# Reshaping a minibinder for a DUF7768 domain-containing protein

The target is a DUF7768 domain-containing protein.

Target sequence: MKLCYIAGPYRAECALKTSRNVSRAEQMGKRLTLERPEWFPVIPHKNTELWDFDGGLRNVQPEYYLSGTLEVMRRCDAVLVLPDYRRSSGTLAEIAEAERLGIPVYYSVGSIPHGD

Starting binder: MKLNLTLEQKRDAVKEIRKVIDPVVAKAEADAEASKSGDAEEVFFARMDDLDKVLDVLQEIYLDN

In silico complex, binder last:
């Protein structure tokens, strides 16, 4: 089974609109699961979702989250990019790193190869 | 009006509101895909417009201190 990293905007102007971004990412991951079951979605948006509401984590620096999610992406077999990526500097950085490492980048579920 | 919720209560509120966000996002994605226009993202955000206004109010009441 191959891993597919879902890349797309996360942080928005408020928590509820951030949650809308998480919803878009999660639904893309579910679509991948249904249409390309040989691939397993890795959805970073879900990994630390709602951690802003954990006071024990308030001192964790933003760099920790950025470095951690990038490391997760490096260990995936492909990247699937959400449609609104152009406005996200974090997503653009992820795409650039994937390309540097030769990790395939896809912009639609339909373009992802069927696995063996 | 602003409620004085704990962090745990705010987290729970977001989780409950997400149950409404999910089907609206799903419908907006479907409508954007069906439009077959060069402006599918405009269709998506047009479908989200009313929900986004409600989210602004819910954010202020439940999540902003």
């Amino acid at each position: 089974m191959k891993l597919c990293y879902i890349a797309g905007p996360y942080r928005a102007e408020c928590a509820l609109k951030t949650s809308r971004n998480v919803s878009r990412a999660e639904q893309m991951g579910k679509r991948l699961t249904l249409e390309r079951p040989e691939w397993f979605p890795v959805i970073p948006h879900k990994n630390t979702e709602l951690w802003d509401f954990d006071g024990g984590l308030r001192n964790v620096q933003p760099e920790y989250y950025l470095s951690g999610t990038l490391e997760v992406m490096r260990r995936c077999d492909a990247v699937l990019v959400l449609p609104d990526y152009r406005r996200s500097s974090g997503t653009l950085a992820e795409i650039a790193e994937a390309e540097r490492l030769g990790i395939p980048v896809y912009y639609s579920v339909g373009s992802i190869p069927h696995g063996d | 009006m602003k409620l004085n919720l704990t962090l745990e209560q705010k987290r729970d509120a977001v989780k409950e509101i997400r149950k409404v966000i999910d089907p609206v996002v799903a419908k907006a994605e479907a409508d954007a895909e069906a439009s077959k226009s060069g402006d599918a993202e405009e269709v998506f955000f047009a479908r989200m417009d009313d929900l986004d206004k409600v989210l602004d109010v819910l954010q202020e009441i439940y999540l902003d201190n």

All structures and changes in binding described here are predicted, not measured.

## 1. Both helices

What happens with I17W, V25L, A26Q and D56S? Predicted affinity holds about steady, so the start remains the best design so far. Binder W17 and Q26 keep the old contacts, L25 additionally reaches target R20, and S56 trades a salt bridge to target K17 for a hydrogen bond.

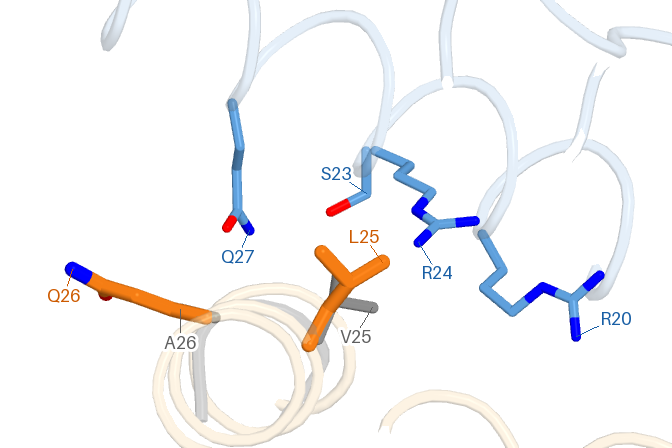
V25L and A26Q beside target R20, S23, R24 and Q27, with old side chains gray, new ones orange and target residues blue. Dashes in these pictures mark polar contacts in a single prediction; only those that persist from model to model count as bonds in the text.

## 2. Two polar positions

Is D22N with Q59I expected to help? The pair is expected to hurt badly. Binder N22 still hydrogen-bonds to target S23, but the backbone bond to Q27 goes. Binder I59 rests against target C14 and L16 without glutamine's hydrogen bonds to the A15 and L16 backbone. Either replacement could be responsible.

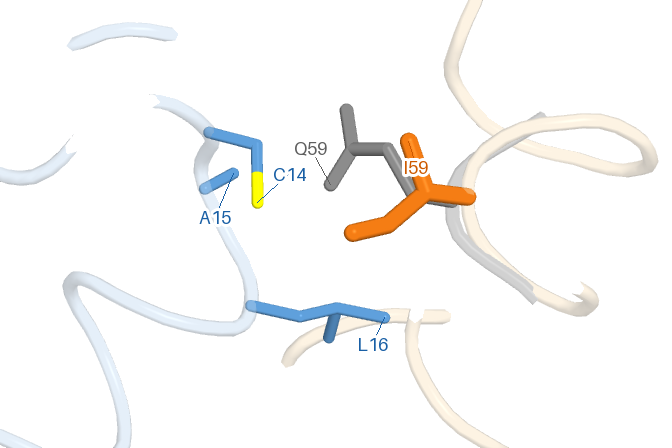
Q59I beside target C14, A15 and L16.

## 3. Near the chain ends

How do L7W and Q59V fare? Predicted affinity falls sharply. Binder W7 spreads from target F53 onto L50 and D54, while binder R11 loses F53. Binder V59 gives up the backbone hydrogen bonds. A branched, nonpolar side chain may suit position 59 poorly, though neither valine nor isoleucine is tested alone.

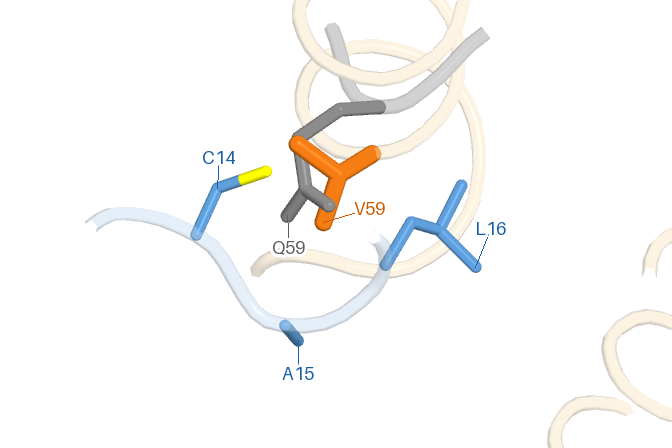
Q59V beside target C14, A15 and L16.

## 4. A loop and the first helix

Do L3V and E29L make a difference? The variant is predicted to bind about as well, and is not kept. Binder position 3 has no lasting target contact either way. Binder L29 exchanges a salt bridge to target R24 for packing against R24, Q27, M28 and P83, so gain and loss may cancel.

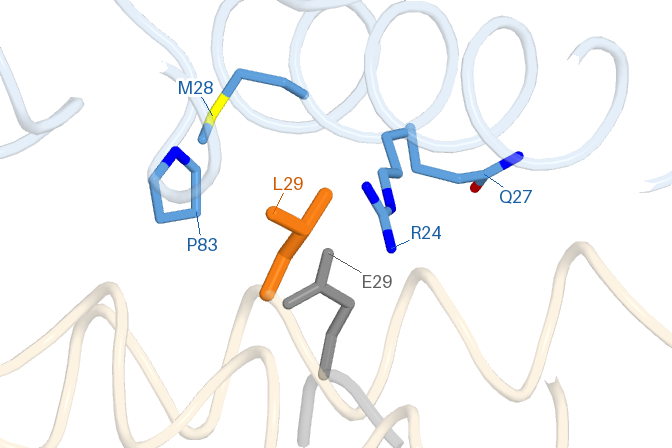
E29L among target R24, Q27, M28 and P83.

## 5. The middle of the interface

What follows from I21H, V25Q, D52Q and L55I? The modelled interface deteriorates severely, leaving no reliable placement from which to read new contacts. Previously, binder I21 and D52 held target R20 through packing and charge, while binder V25 met target S23 and R24, and binder L55 met target L16. Removing nonpolar surface and a salt bridge together may be too disruptive.

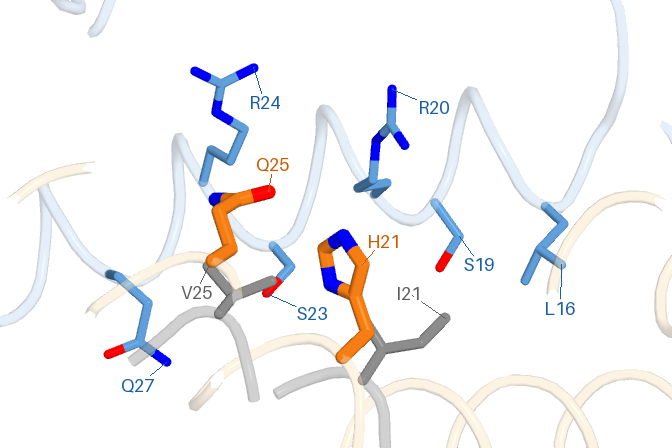
V25Q and I21H with target L16, S19, R20, S23, R24 and Q27.

## 6. Positions 29 and 45

What if E29L comes with F45A? Predicted affinity rises, making this the best design so far. Binder L29 again gives up the salt bridge to target R24 and settles against Q27, M28 and P83, the latter two natural nonpolar partners for leucine. Binder F45 only grazed the target, and A45 has no persistent contact here. Since E29L with L3V was neutral, the gain may come from removing the ring or from the combination.

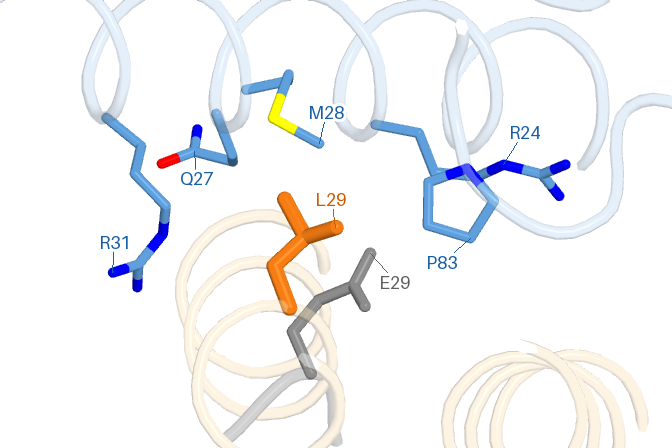
E29L among target R24, Q27, M28, R31 and P83.

## 7. Late in the second helix

Where do D56G and L63E lead? This variant is predicted to bind far worse. Binder G56 loses the salt bridge to target K17, and binder E63 loses leucine's contact with target L16. Glycine also tends to destabilize helices, which may add to the cost.

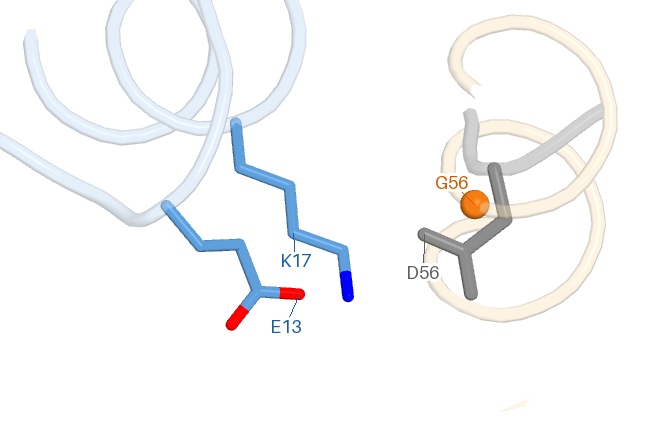
D56G near target E13 and K17.

## 8. Two larger side chains

How does the binder respond to A32F and Q59R? The modelled interface improves, and both are carried forward. Binder F32 reaches target P83, which alanine did not, and aromatic rings often sit well on proline. Neighboring binder E33 gains contacts with target S108 and V109. Binder R59 keeps target C14 but loses the backbone hydrogen bonds, so those appear dispensable here.

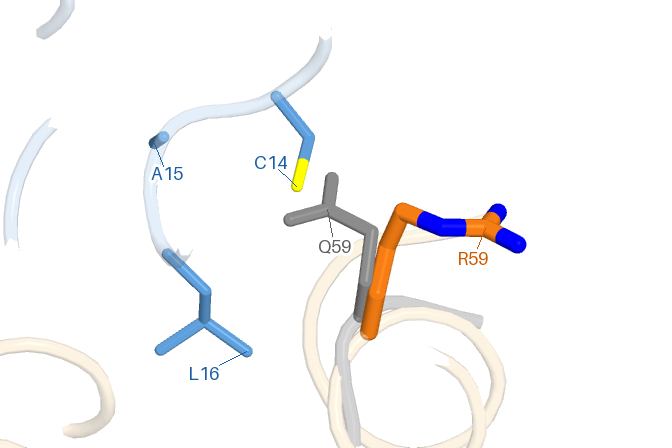
Q59R beside target C14, A15 and L16.

## 9. Positions 15 and 59

What comes of K15I with the reversal R59Q? Predicted affinity is essentially unchanged, and neither is kept. Binder I15 lies against target L50 as lysine did, and binder Q59 regains a hydrogen bond to the target L16 backbone. This hints that A32F mattered more than Q59R in the previous gain.

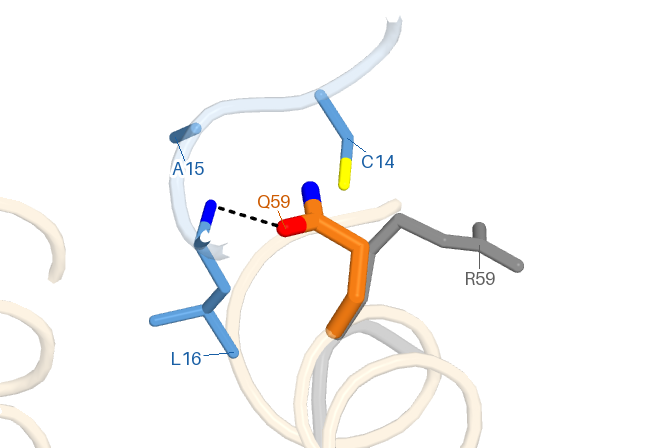
R59Q beside target C14, A15 and L16.

## 10. Two arginines

Does pairing R59Q with R47A change the picture? The variant is predicted to bind much the same, so the best design so far stands. Binder position 47 has no regular target partner before or after, and binder Q59 again recovers its bond to the target L16 backbone.

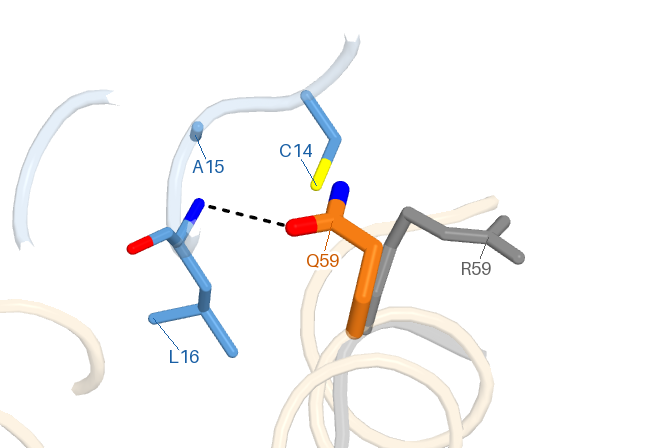
R59Q with target C14, A15 and L16.

## 11. Along the second helix

What about F44Y, R47A, R59Q and L63I together? They are expected to help, and all four enter the best design so far. Binder Y44 preserves the ring's packing against target R24, P83 and D84 and adds a hydrogen bond to R24. Binder I63 only brushes target L16, where leucine packed. As R47A with R59Q was neutral, tyrosine's hydroxyl is a plausible cause, though L63I may contribute.

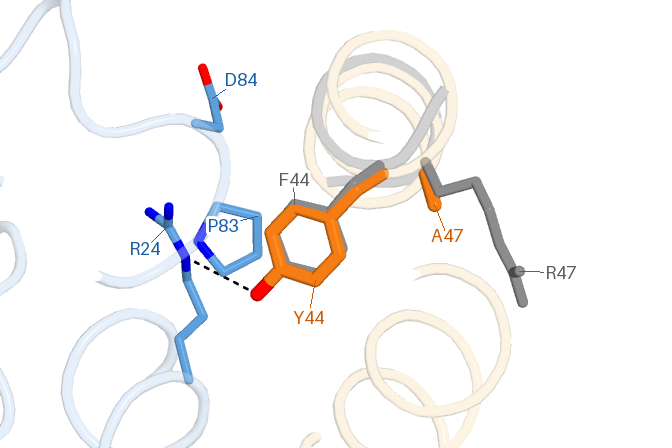
F44Y and R47A with target R24, P83 and D84.

## 12. Four uncharged replacements

How do F32M, D52L, D56N and Q59M turn out? Predicted affinity drops steeply, and the binder's position becomes too uncertain to interpret. The variant removes the ring against target P83 and the acids paired with target R20 and K17. Losing those charges is a reasonable suspect, but is not isolated.

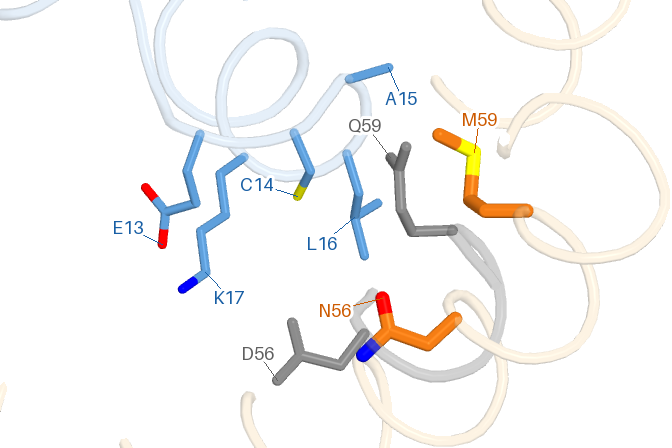
Q59M and D56N with target E13, C14, A15, L16 and K17.

## 13. Opposite ends of the interface

What is the effect of L7N, F32W, E33Y and A45D? The modelled interface deteriorates. Binder N7 largely lets go of target F53, and binder D45 brings a negative charge close to target D84, where alanine had packed. Binder W32 retains target P83, while binder Y33 gains target M28 but loses a bond to the G110 backbone. Lost packing and charge repulsion could both matter.

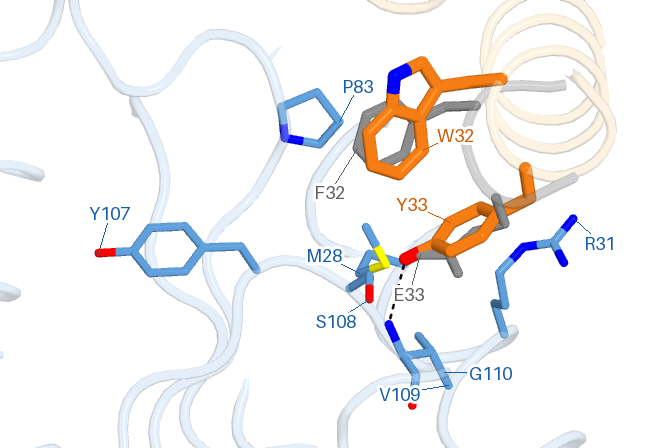
E33Y and F32W with target M28, R31, P83, Y107, S108, V109 and G110.

## 14. Moving a ring

What if phenylalanine shifts by a helical turn, through L29F and F32V? The move is expected to hurt greatly. Binder V32 no longer reaches target P83, and binder F29 picks up target R24 but loses R31. Binder A26 also loses target Q27, suggesting that the bulkier ring disturbs its neighbors.

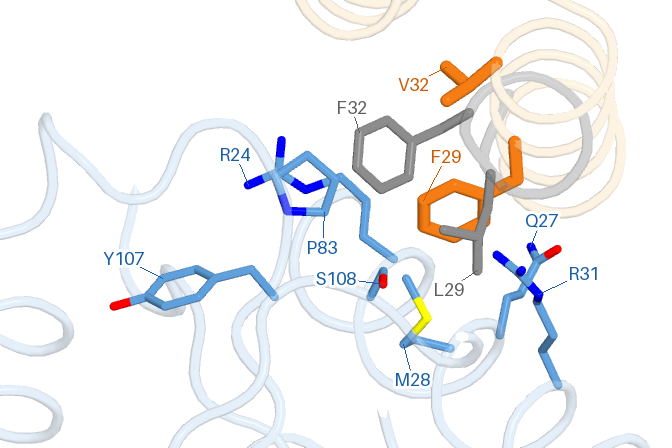
L29F and F32V with target R24, Q27, M28, R31, P83, Y107 and S108.

## 15. Two shorter side chains

Do R18N and Q59S alter predicted affinity? Yes, it falls. Binder R18 bridged to target E26 and E49 and lay along V22 and S23, contacts that short, neutral asparagine gives up. Binder S59 scarcely reaches target C14 and L16. Both positions may need length.

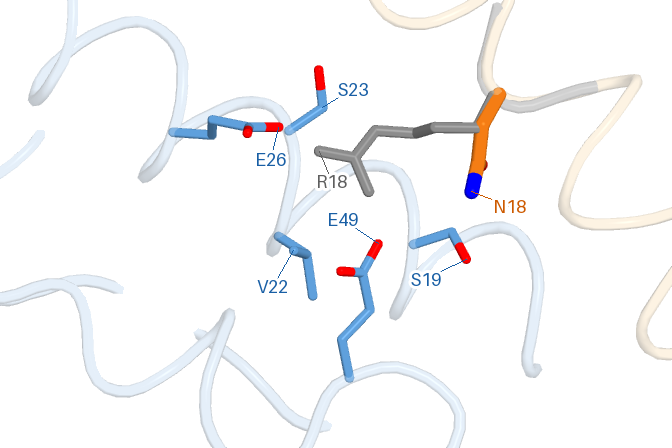
R18N near target S19, V22, S23, E26 and E49.

## 16. Exchanging polarity

How does a variant with V14Q and E33M compare? It is predicted to bind much worse. Binder Q14 leaves the nonpolar patch of target L16, L50 and F53, and binder M33 loses target R31, S108, V109 and G110. Binder L7, K10 and R11 also part from target F53, which suggests that the whole helix shifts.

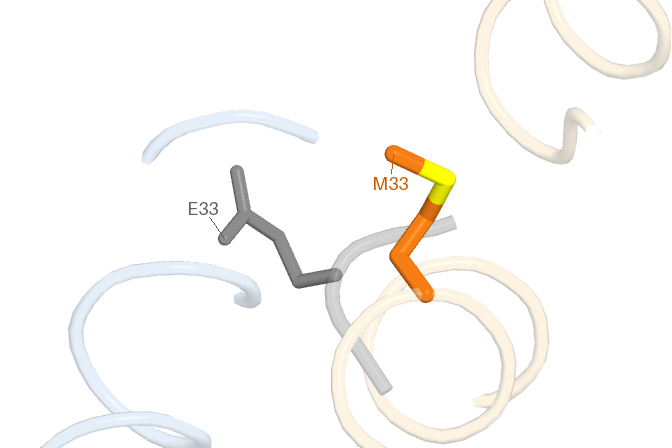
E33M, with the old binder laid onto the new pose and no target residue near enough to draw.

## 17. A hydroxyl and a charge

What do F32Y and V43R bring? The modelled interface is about as good as before, and neither is adopted. Binder Y32 keeps target P83 and adds a hydrogen bond to the Y107 backbone, while binder position 43 still has no stable partner. An extra hydrogen bond need not raise predicted affinity.

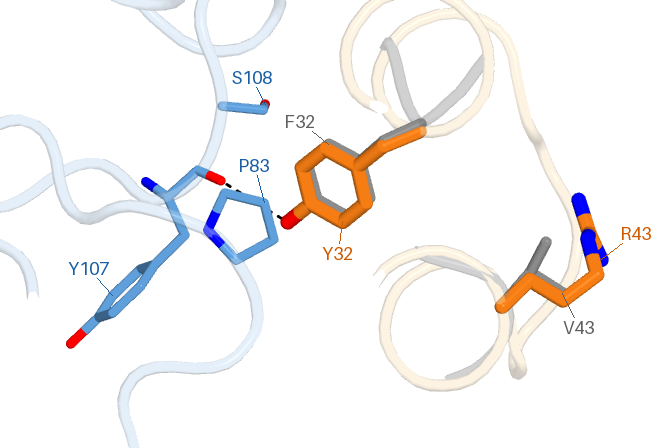
F32Y and V43R with target P83, Y107 and S108.

## 18. Two aromatic replacements

Are L29F and M48W expected to help or hurt? Predicted affinity falls a long way. Binder W48 adds target R20 to its contact with R24, but binder F29 loses target R31 and P83. Both variants containing L29F also lose the packing of binder A26 against target Q27, so the ring may fit poorly, although neither isolates it.

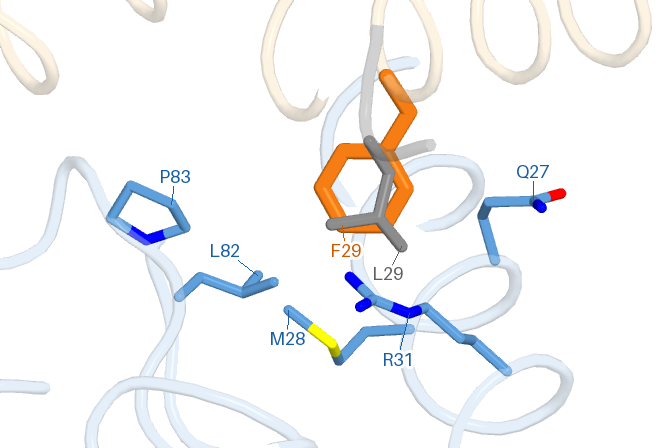
L29F near target Q27, M28, R31, L82 and P83.

## The resulting design

Variant 11 is the best overall and is predicted to bind far better than the start, with a confidently modelled interface. It carries E29L, A32F, F44Y, F45A, R47A and L63I.

Final binder: MKLNLTLEQKRDAVKEIRKVIDPVVAKALADFEASKSGDAEEVYAAAMDDLDKVLDVLQEIYIDN

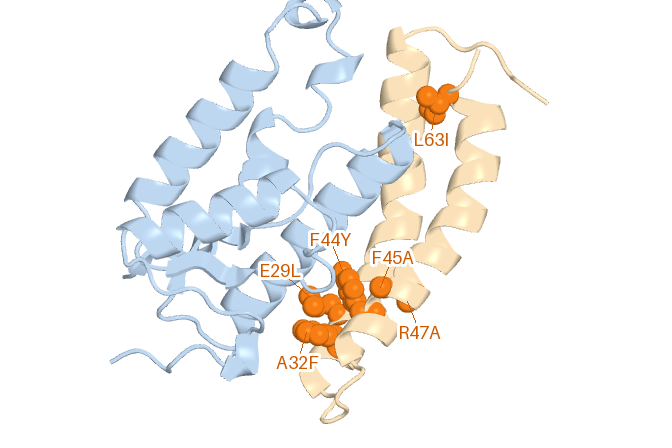
The final complex, with the target pale blue, the binder pale orange and side chains that differ from the start as orange spheres.

## What this target wants

Because replacements come in groups, these preferences are inferences. Around target M28 and P83, the predictions favor leucine at binder position 29 and phenylalanine or tyrosine at 32. Nearby, they favor binder Y44 against target R24, a small residue at binder 45, and binder E33 bonding to the target V109 and G110 backbone.

At the other end, the target's L16, L50 and F53 patch suits nonpolar binder L7 and V14. Between these regions, complementary charges are favored: binder R18 with target E26 and E49, binder D52 with target R20, and binder D56 with target K17. Binder positions 21 and 25 appear best left nonpolar, while 59 accepts a long polar side chain, either glutamine or arginine.

The predictions argue against stripping those binder charges, making 7 or 14 polar, and placing phenylalanine at 29, an acid at 45, or a short or nonpolar residue at 59.